The target is a UspA stress protein from Alphaproteobacteria, possibly a single domain of it. The site is an exposed strand flanked by helices and loops, and the binder is an 88-residue minibinder.

Target sequence: MYHRILVALSLEHGISERALETARALAAEGASIRAVHVIEPPNPAVRAYLDADLVAKARADAEARLRARVADAPGVEPVLLSGHSSRALTEYATDMGIDLIIVGSHRPGLSDYFLGTTAARVVRHAPCTVMVLR

Starting binder: GIDLDNPEDVRFFRDAEGYLYVALRFRDSKGRIVAMAYWLKPGQRKVPYEPGKTLEVEPLEDNRYLVILRDEKGEVIFERVYPEEEEQ

Co-folded model of the target and the binder:
């Protein structure tokens, strides 16, 4: 059983409910569960053509979608991070004393590569146990 | 829940630098596969598992591995050689 759980969410789907179910199944009594999404910043060339209001709206929309995704999950804290996704997740996990990270695999059909590239980077650099969902 | 003391299967991949990826595979309450994944440096045999528990991976001949889970007192709670022999 784990006491400080980070659930890495893509706001694309489908796996979010499963990831939160897995977190609850592994949570010790009184454990914290954080649902974390990482927004990558636009590259500088694209940023030159973007309105600041559109960037702020995109961030607000991502935050609203994250909060909606966990609205039916009592006690789960939504957390929005900026940065490169595997680095942001593993640095946050270190800073917050996370003892379990739950991530999805983007390539579930690649059985010869038992980890997807994002999951492999998280496993390699995580300060704690990583559970991978397919 | 998930019975973390009783993995259904364990898979391995050794990279060119000698690091060993280890995936303990379980089924969730709906029968779907989940995996706990570890990255072991060359020569590393032990990693923390659940808080207070330890995962040990001991290389054997013929690309097999002995997998041991130990509890907080060091007692063996799971022990098996992988990969398992294929059925016919």
């Amino acid at each position: 059983m784990y006491h400080r759980i980070l659930v890495a969410l893509s706001l694309e789907h489908g796996i979010s409910e499963r990831a939160l179910e897995t977190a609850r199944a592994l949570a010790a009594e009184g454990a914290s569960i954080r649902a974390v999404h990482v927004i990558e910043p636009p590259n500088p060339a694209v940023r030159a053509y973007l309105d600041a209001d559109l960037v702020a709206k995109a961030r607000a929309d991502a935050e609203a979608r994250l909060r909606a995704r966990v609205a039916d999950a009592p006690g789960v804290e939504p957390v929005l991070l900026s940065g490169h996704s595997s680095r942001a997740l593993t640095e946050y996990a270190t800073d917050m004393g996370i003892d379990l990270i739950i991530v999805g695999s983007h390539r579930p059909g690649l059985s010869d590569y038992f980890l997807g590239t994002t999951a492999a980077r998280v496993v390699r650099h995580a300060p704690c146990t990583v559970m991978v969902l397919r | 829940g998930i019975d973390l003391d009783n993995p259904e299967d364990v898979r391995f991949f050794r990279d060119a630098e000698g690091y060993l990826y280890v995936a303990l595979r379980f089924r969730d309450s709906k029968g779907r596969i989940v995996a706990m994944a570890y990255w072991l440096k060359p020569g590393q045999r032990k990693v923390p598992y659940e808080p207070g528990k330890t995962l040990e991976v001991e290389p054997l001949e013929d690309n097999r591995y002995l997998v041991i889970l130990r509890d907080e007192k060091g007692e063996v709670i799971f022990e098996r050689v992988y990969p398992e022999e294929e059925e016919q």

Initially, the binder's third strand pairs with the target strand around V130 and V132. Target L26, V123, M131 and L133 offer nonpolar surface, while R18, E21 and R124 supply charge. All structures and effects on binding described here are computed predictions, not measurements. Each candidate is compared with the reference, the best design so far, and edited positions always belong to the binder.

## Candidate 1: I2K, R32L, A35P

I2 rests on target L26, R32 lies against target R18 and forms a salt bridge with E21, and A35 pairs its backbone with target V132. This candidate's predicted affinity sinks far below the reference, with no reliable pose. Proline lacks the amide hydrogen needed for strand pairing, making A35P a plausible but unproven cause.

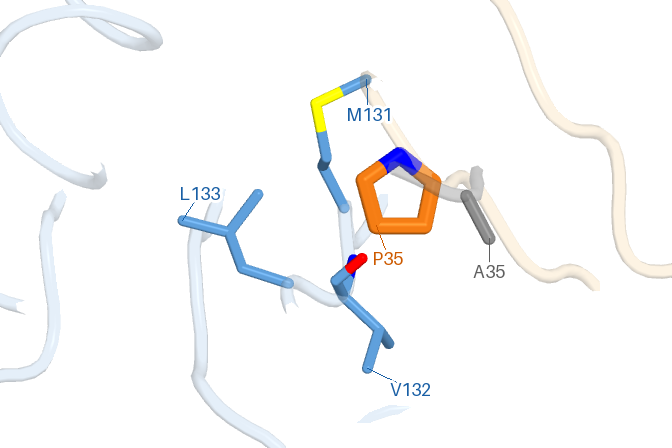
A35P, laid onto the earlier pose near target M131, V132 and L133, with the old side chain gray, the new one orange and target residues blue. Each close-up shows one of several predicted models, with close polar atoms joined by dashes; the text goes by what most predictions agree on, which may be fewer bonds.

## Candidate 2: Y49R

Y49 only grazes target Y2 and T129. With Y49R, we expect tighter binding, and this becomes the reference. The arginine makes no lasting contact, and the contacts do not explain the gain: neighboring E50 acquires a hydrogen bond to the backbone of target Y2, but packing elsewhere is lost.

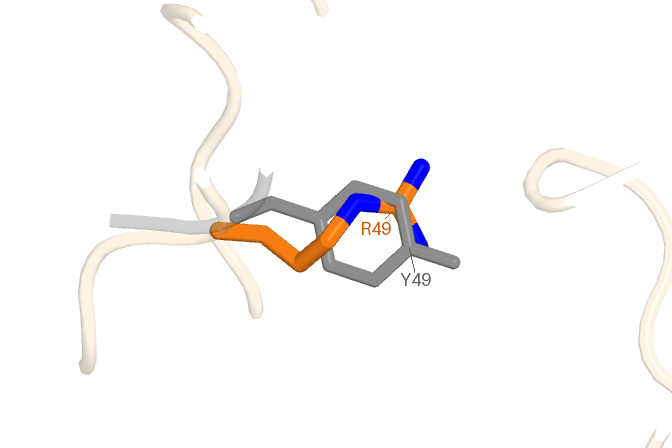
Y49R, with no target residue close enough to draw.

## Candidate 3: Y38H

Y38, in the pairing strand, brushes target V123. The edit probably leaves the binder holding the target less tightly. Histidine only skims target V123 and T129, and its smaller, more polar ring may cover this surface less well.

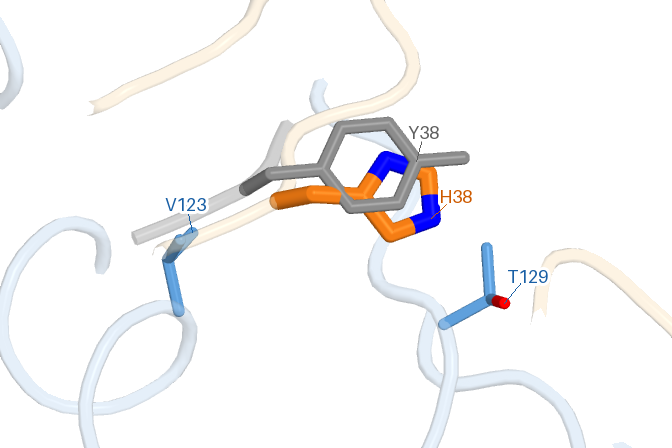
Y38H beside target V123 and T129.

## Candidate 4: L4M

L4 sits in a loop, against target L26. The computed outcome of substituting methionine is a steep decline in binding. Methionine keeps that contact and also reaches target M131, so lost packing at this position is no explanation. Branched leucine may simply fit better than a flexible chain.

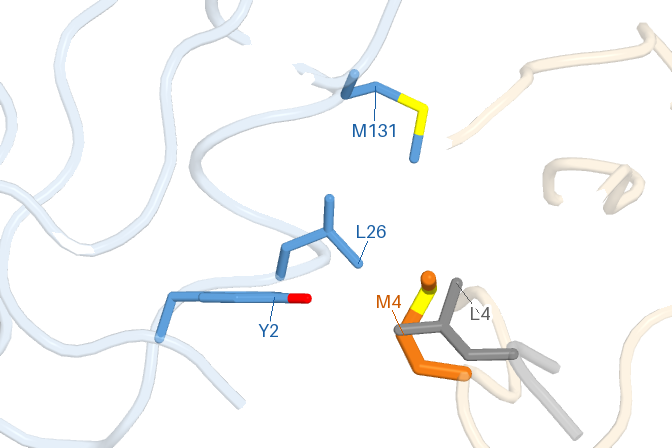
L4M among target Y2, L26 and M131.

## Candidate 5: L4A, R11L, R25L

L4 contacts target L26 and R11 lies against target Y113, while R25 has no stable partner. Together, the edits are predicted to be strongly destabilizing for binding, and no dependable pose emerges. Shortening L4 could remove useful packing, although the replacement of both arginines confounds that reading.

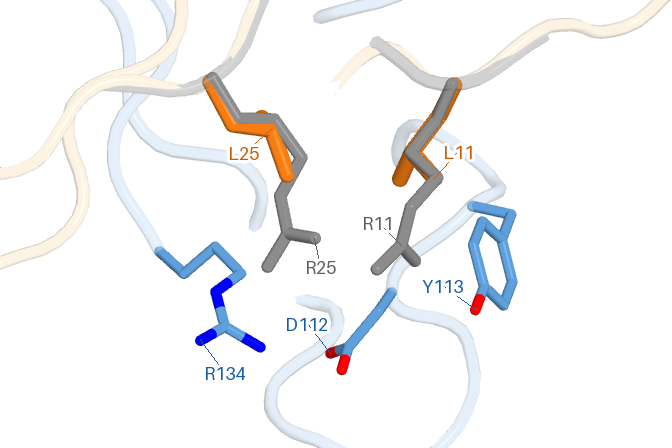
R11L and R25L, overlaid on the earlier pose near target D112, Y113 and R134.

## Candidate 6: D15Q, A37P, E50Q

D15 has no regular contact. A37 touches target V123 and pairs with the V130 backbone, and E50 hydrogen-bonds to target Y2 and T129. Affinity probably falls well below the reference, and the binder cannot be placed reliably. Proline in the pairing strand is again the natural suspect.

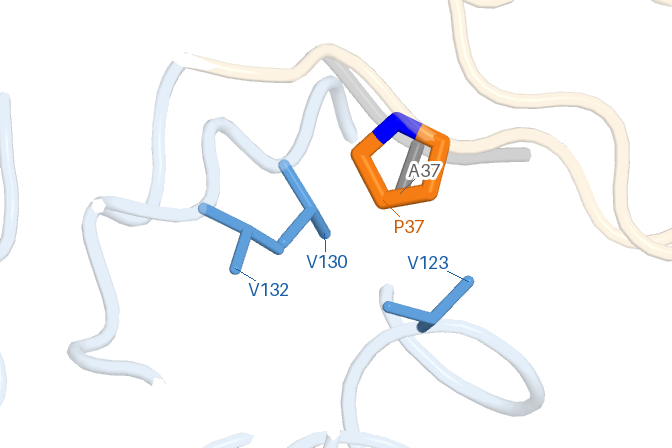
A37P near target V123, V130 and V132.

## Candidate 7: V34W

V34 nestles against target M131 and L133. If we introduce tryptophan, we expect much looser binding. This edit alone leaves no credible pose, suggesting that the bulky ring cannot fit where the strands meet.

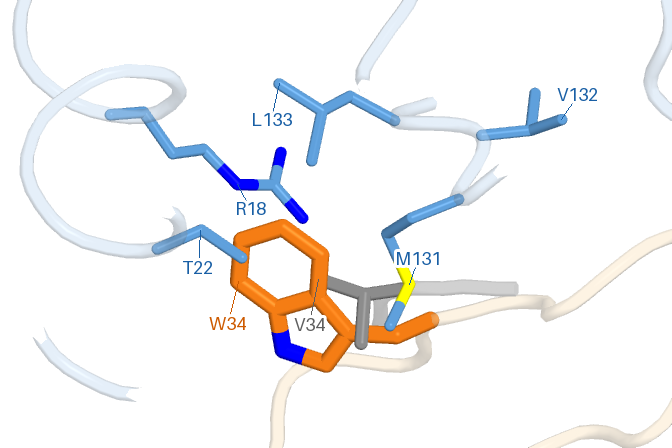
V34W with target R18, T22, M131, V132 and L133.

## Candidate 8: F12K, F13L, R25E

F12 grazes target Y113, F13 rests on target F114, and R25 makes no persistent contact. These edits probably leave the binder far more weakly bound. With no trustworthy pose, the cause is uncertain, but losing both aromatic rings could disturb the interface or the binder's own fold.

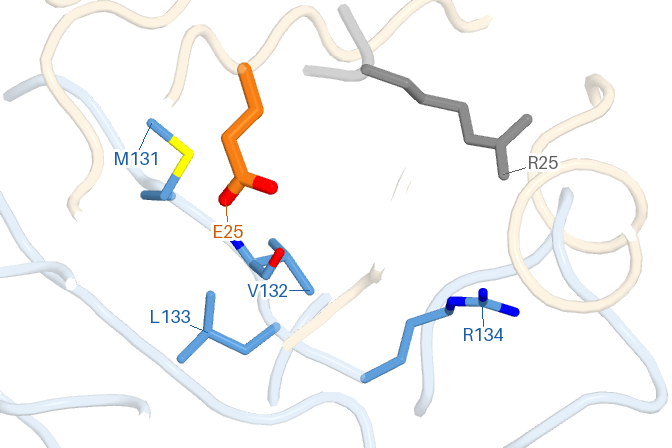
R25E, placed on the earlier pose beside target M131, V132, L133 and R134.

## Candidate 9: Y21F, A35L, E50Q

Y21 touches target V123 and hydrogen-bonds to R124. A35 offers only backbone pairing with target V132, and E50 bonds to target Y2 and T129. The computed outcome is a large improvement in binding, and all three edits enter the reference.

F21 now lies against target L115 and V123, and Q50 against target Y2. L35 keeps the pairing while reaching target Y113 and R134. Binder D9, A23 and R25 also engage Y113, although a few contacts elsewhere lapse. Fuller nonpolar coverage of the target loop bearing Y113 and L115 may explain the gain, but no single edit can be credited.

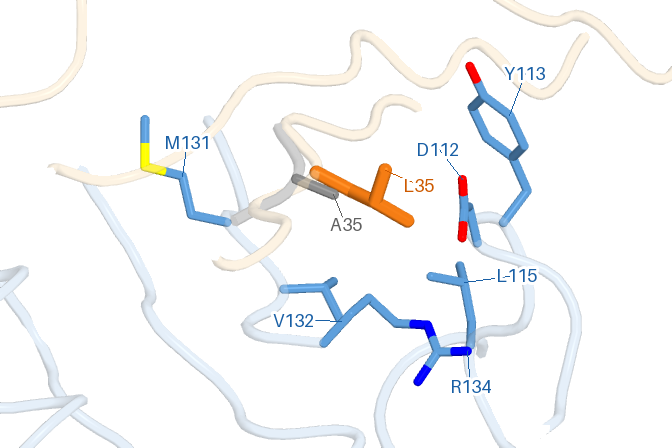
A35L amid target D112, Y113, L115, V132 and R134.

## Candidate 10: A37E, Y38F, W39Y

A37 meets target V123 and V130, Y38 hydrogen-bonds to target T129, and W39 covers target V123 and R124. The combination is modelled as severely destabilizing for binding. E37 keeps the backbone pairing but places a charge among target L115, V123 and V132, which is probably costly. F38 loses the hydrogen bond, and a new one from Y39 to target R124 apparently cannot compensate.

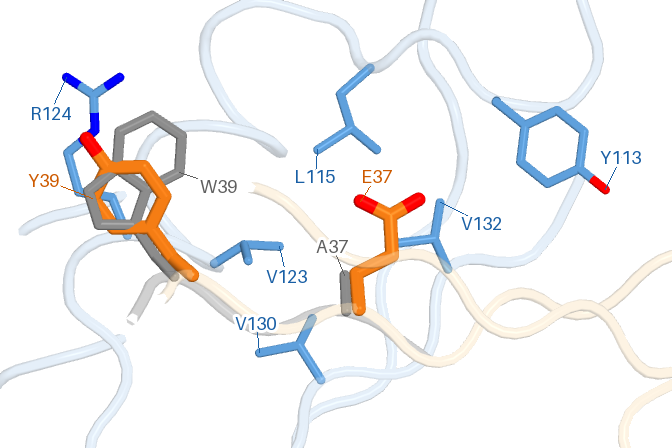
A37E and W39Y near target L115, V123, R124 and V132.

## Candidate 11: D3N

Loop residue D3 has no steady contact with the target. The D3N candidate's affinity probably drops below the reference. Asparagine finds no partner either, but binder R49 loses its backbone hydrogen bonds to target Y2 and T129, hinting at an indirect effect.

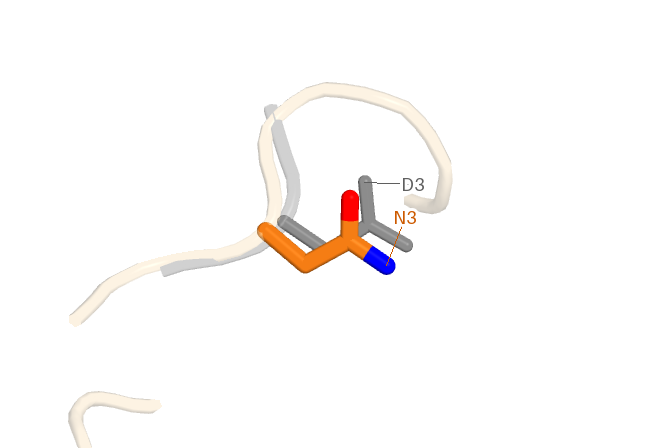
D3N, with no target residue near enough to show.

## Candidate 12: I2L, L4K, D28Q

I2 brushes target T22, L4 packs against target L26 and M131, and D28 forms a salt bridge with target R18. With these edits, we expect far looser binding. The binder adopts another pose, with L2 and K4 disengaged and Q28 grazing target V123. Losing both a nonpolar anchor and a charge pair could account for this.

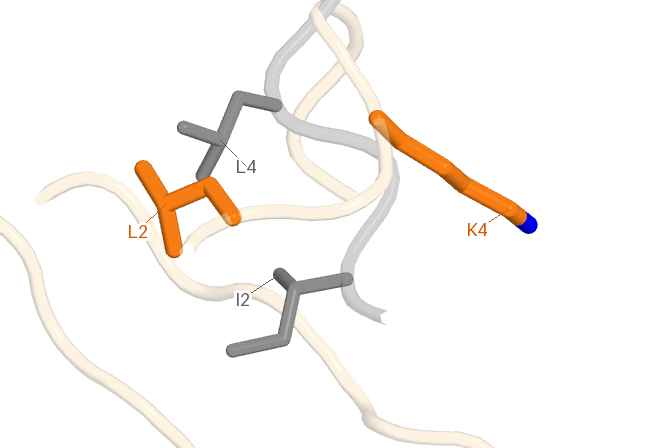
L4K and I2L, with the old binder laid onto the new pose and no target residue in range.

## Candidate 13: R11Q

R11 lies against target Y113. The edit probably leaves binding about as tight, and the reference stays. Glutamine preserves the contact, suggesting that it does not require a positive charge.

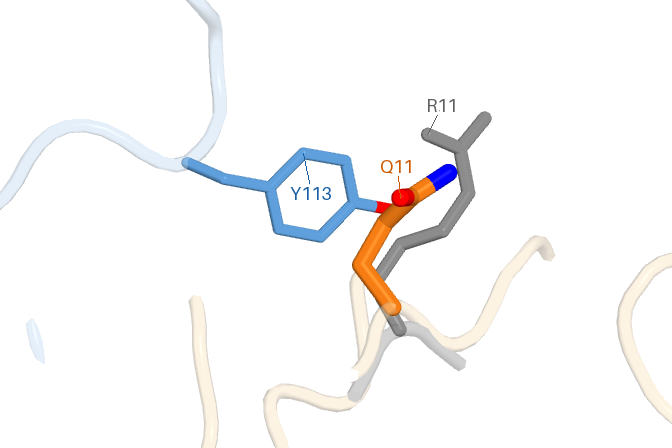
R11Q beside target Y113.

## Candidate 14: N6K, Y19K, F78Y

None of N6, Y19 and F78 touches the target consistently. The computed outcome is an improvement in binding, and these edits are carried forward. K6 and Y78 remain unengaged, while K19 sits near the like charge of target R124. Binder E17 gains a salt bridge to R124 and D9 settles against target Y113, so the benefit may be indirect; its source is unclear.

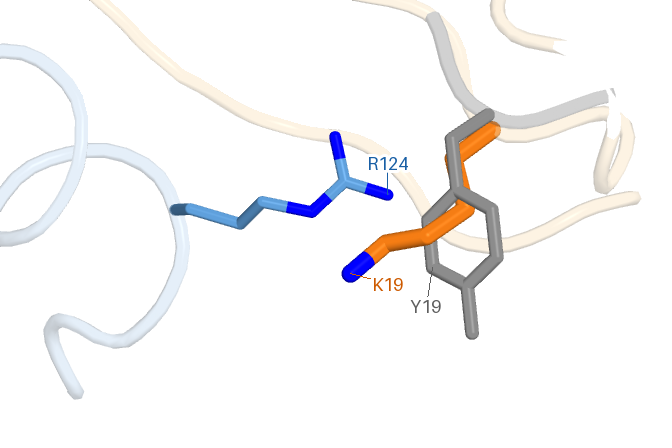
Y19K near target R124.

## Candidate 15: V34I, L35E, Q50P

V34 contacts target M131 and L133, L35 rests on target Y113 and R134, and Q50 touches target Y2. The set is predicted to destabilize binding. I34 keeps its partners, whereas P50 only skims the target. E35 forms a salt bridge with target R134, but both it and binder D9 lose Y113. Packing on that tyrosine may be worth more than the added charge pair.

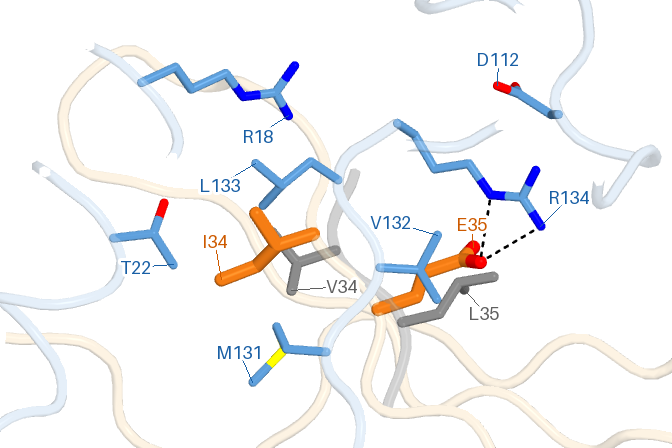
L35E and V34I with target D112, M131, V132, L133 and R134.

## Candidate 16: W39Q, Q50I, P51W

W39 spans target V123 and R124, Q50 meets target Y2, and P51 rests on target Y2 and H3. Predicted affinity falls far below the reference. Q39 retains only R124, I50 disengages, and W51 lies on target Y2 and L26. Uncovering V123 may contribute, though the edits cannot be separated.

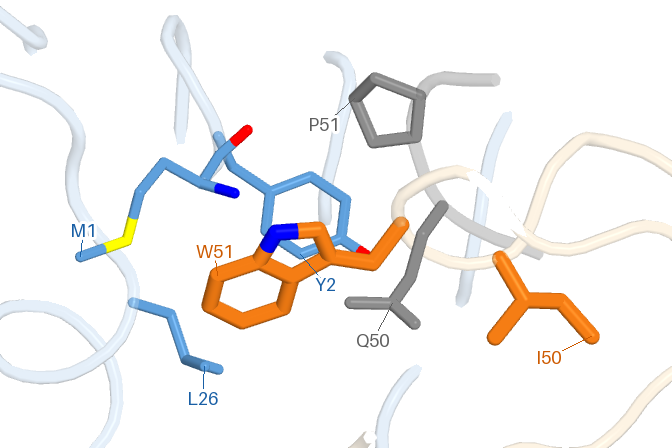
P51W and Q50I near target M1, Y2 and L26, with the old binder overlaid on the new pose.

## Candidate 17: R32K, I33T, R49Q

R32 meets target R18 and E21, I33 contacts target R18, D112 and R134, and R49 makes backbone hydrogen bonds with target Y2 and T129. With all three replaced, we expect roughly steady binding, and the reference is retained. K32 loses the E21 salt bridge, T33 adds a hydrogen bond to target D112, and Q49 keeps the backbone bonds. Preserved backbone contacts may explain the tolerance.

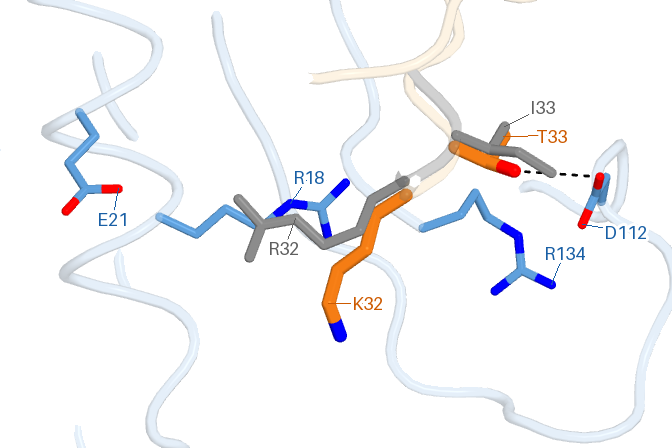
I33T and R32K with target R18, E21, D112 and R134.

## What the target favors

The best design is candidate 14, which carries N6K, Y19K, Y21F, A35L, Y49R, E50Q and F78Y. It is predicted to bind far better than the start, with a confidently modelled interface.

Final binder: GIDLDKPEDVRFFRDAEGKLFVALRFRDSKGRIVLMAYWLKPGQRKVPRQPGKTLEVEPLEDNRYLVILRDEKGEVIYERVYPEEEEQ

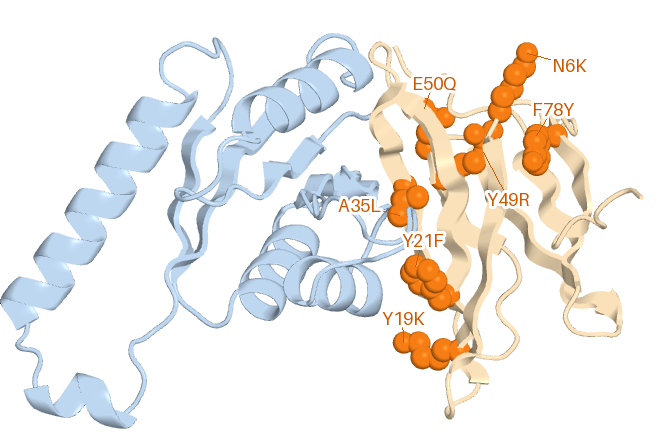
The final complex, with the target pale blue, the binder pale orange and side chains changed from the start as orange spheres.

The predictions favor an unbroken binder strand from position 33 to 39, paired with target V130, V132 and R134. Along it, they favor a compact nonpolar residue at 34 against target M131 and L133, leucine at 35 against Y113, alanine at 37 by V123, tyrosine at 38 by T129, and tryptophan at 39 over V123 and R124. Binder F21 extends the nonpolar surface to target L115, L4 covers target L26 and M131, and acidic D15, E17 and D28 complement target R124 and R18. Many of these preferences rest on grouped edits.

Binder positions 11, 32, 33 and 49 appear to accept some polar substitutions. The predictions argue against proline in the pairing strand, bulk at 34, acidic residues at 35 or 37, histidine at 38, and replacing L4 or its neighbor D3.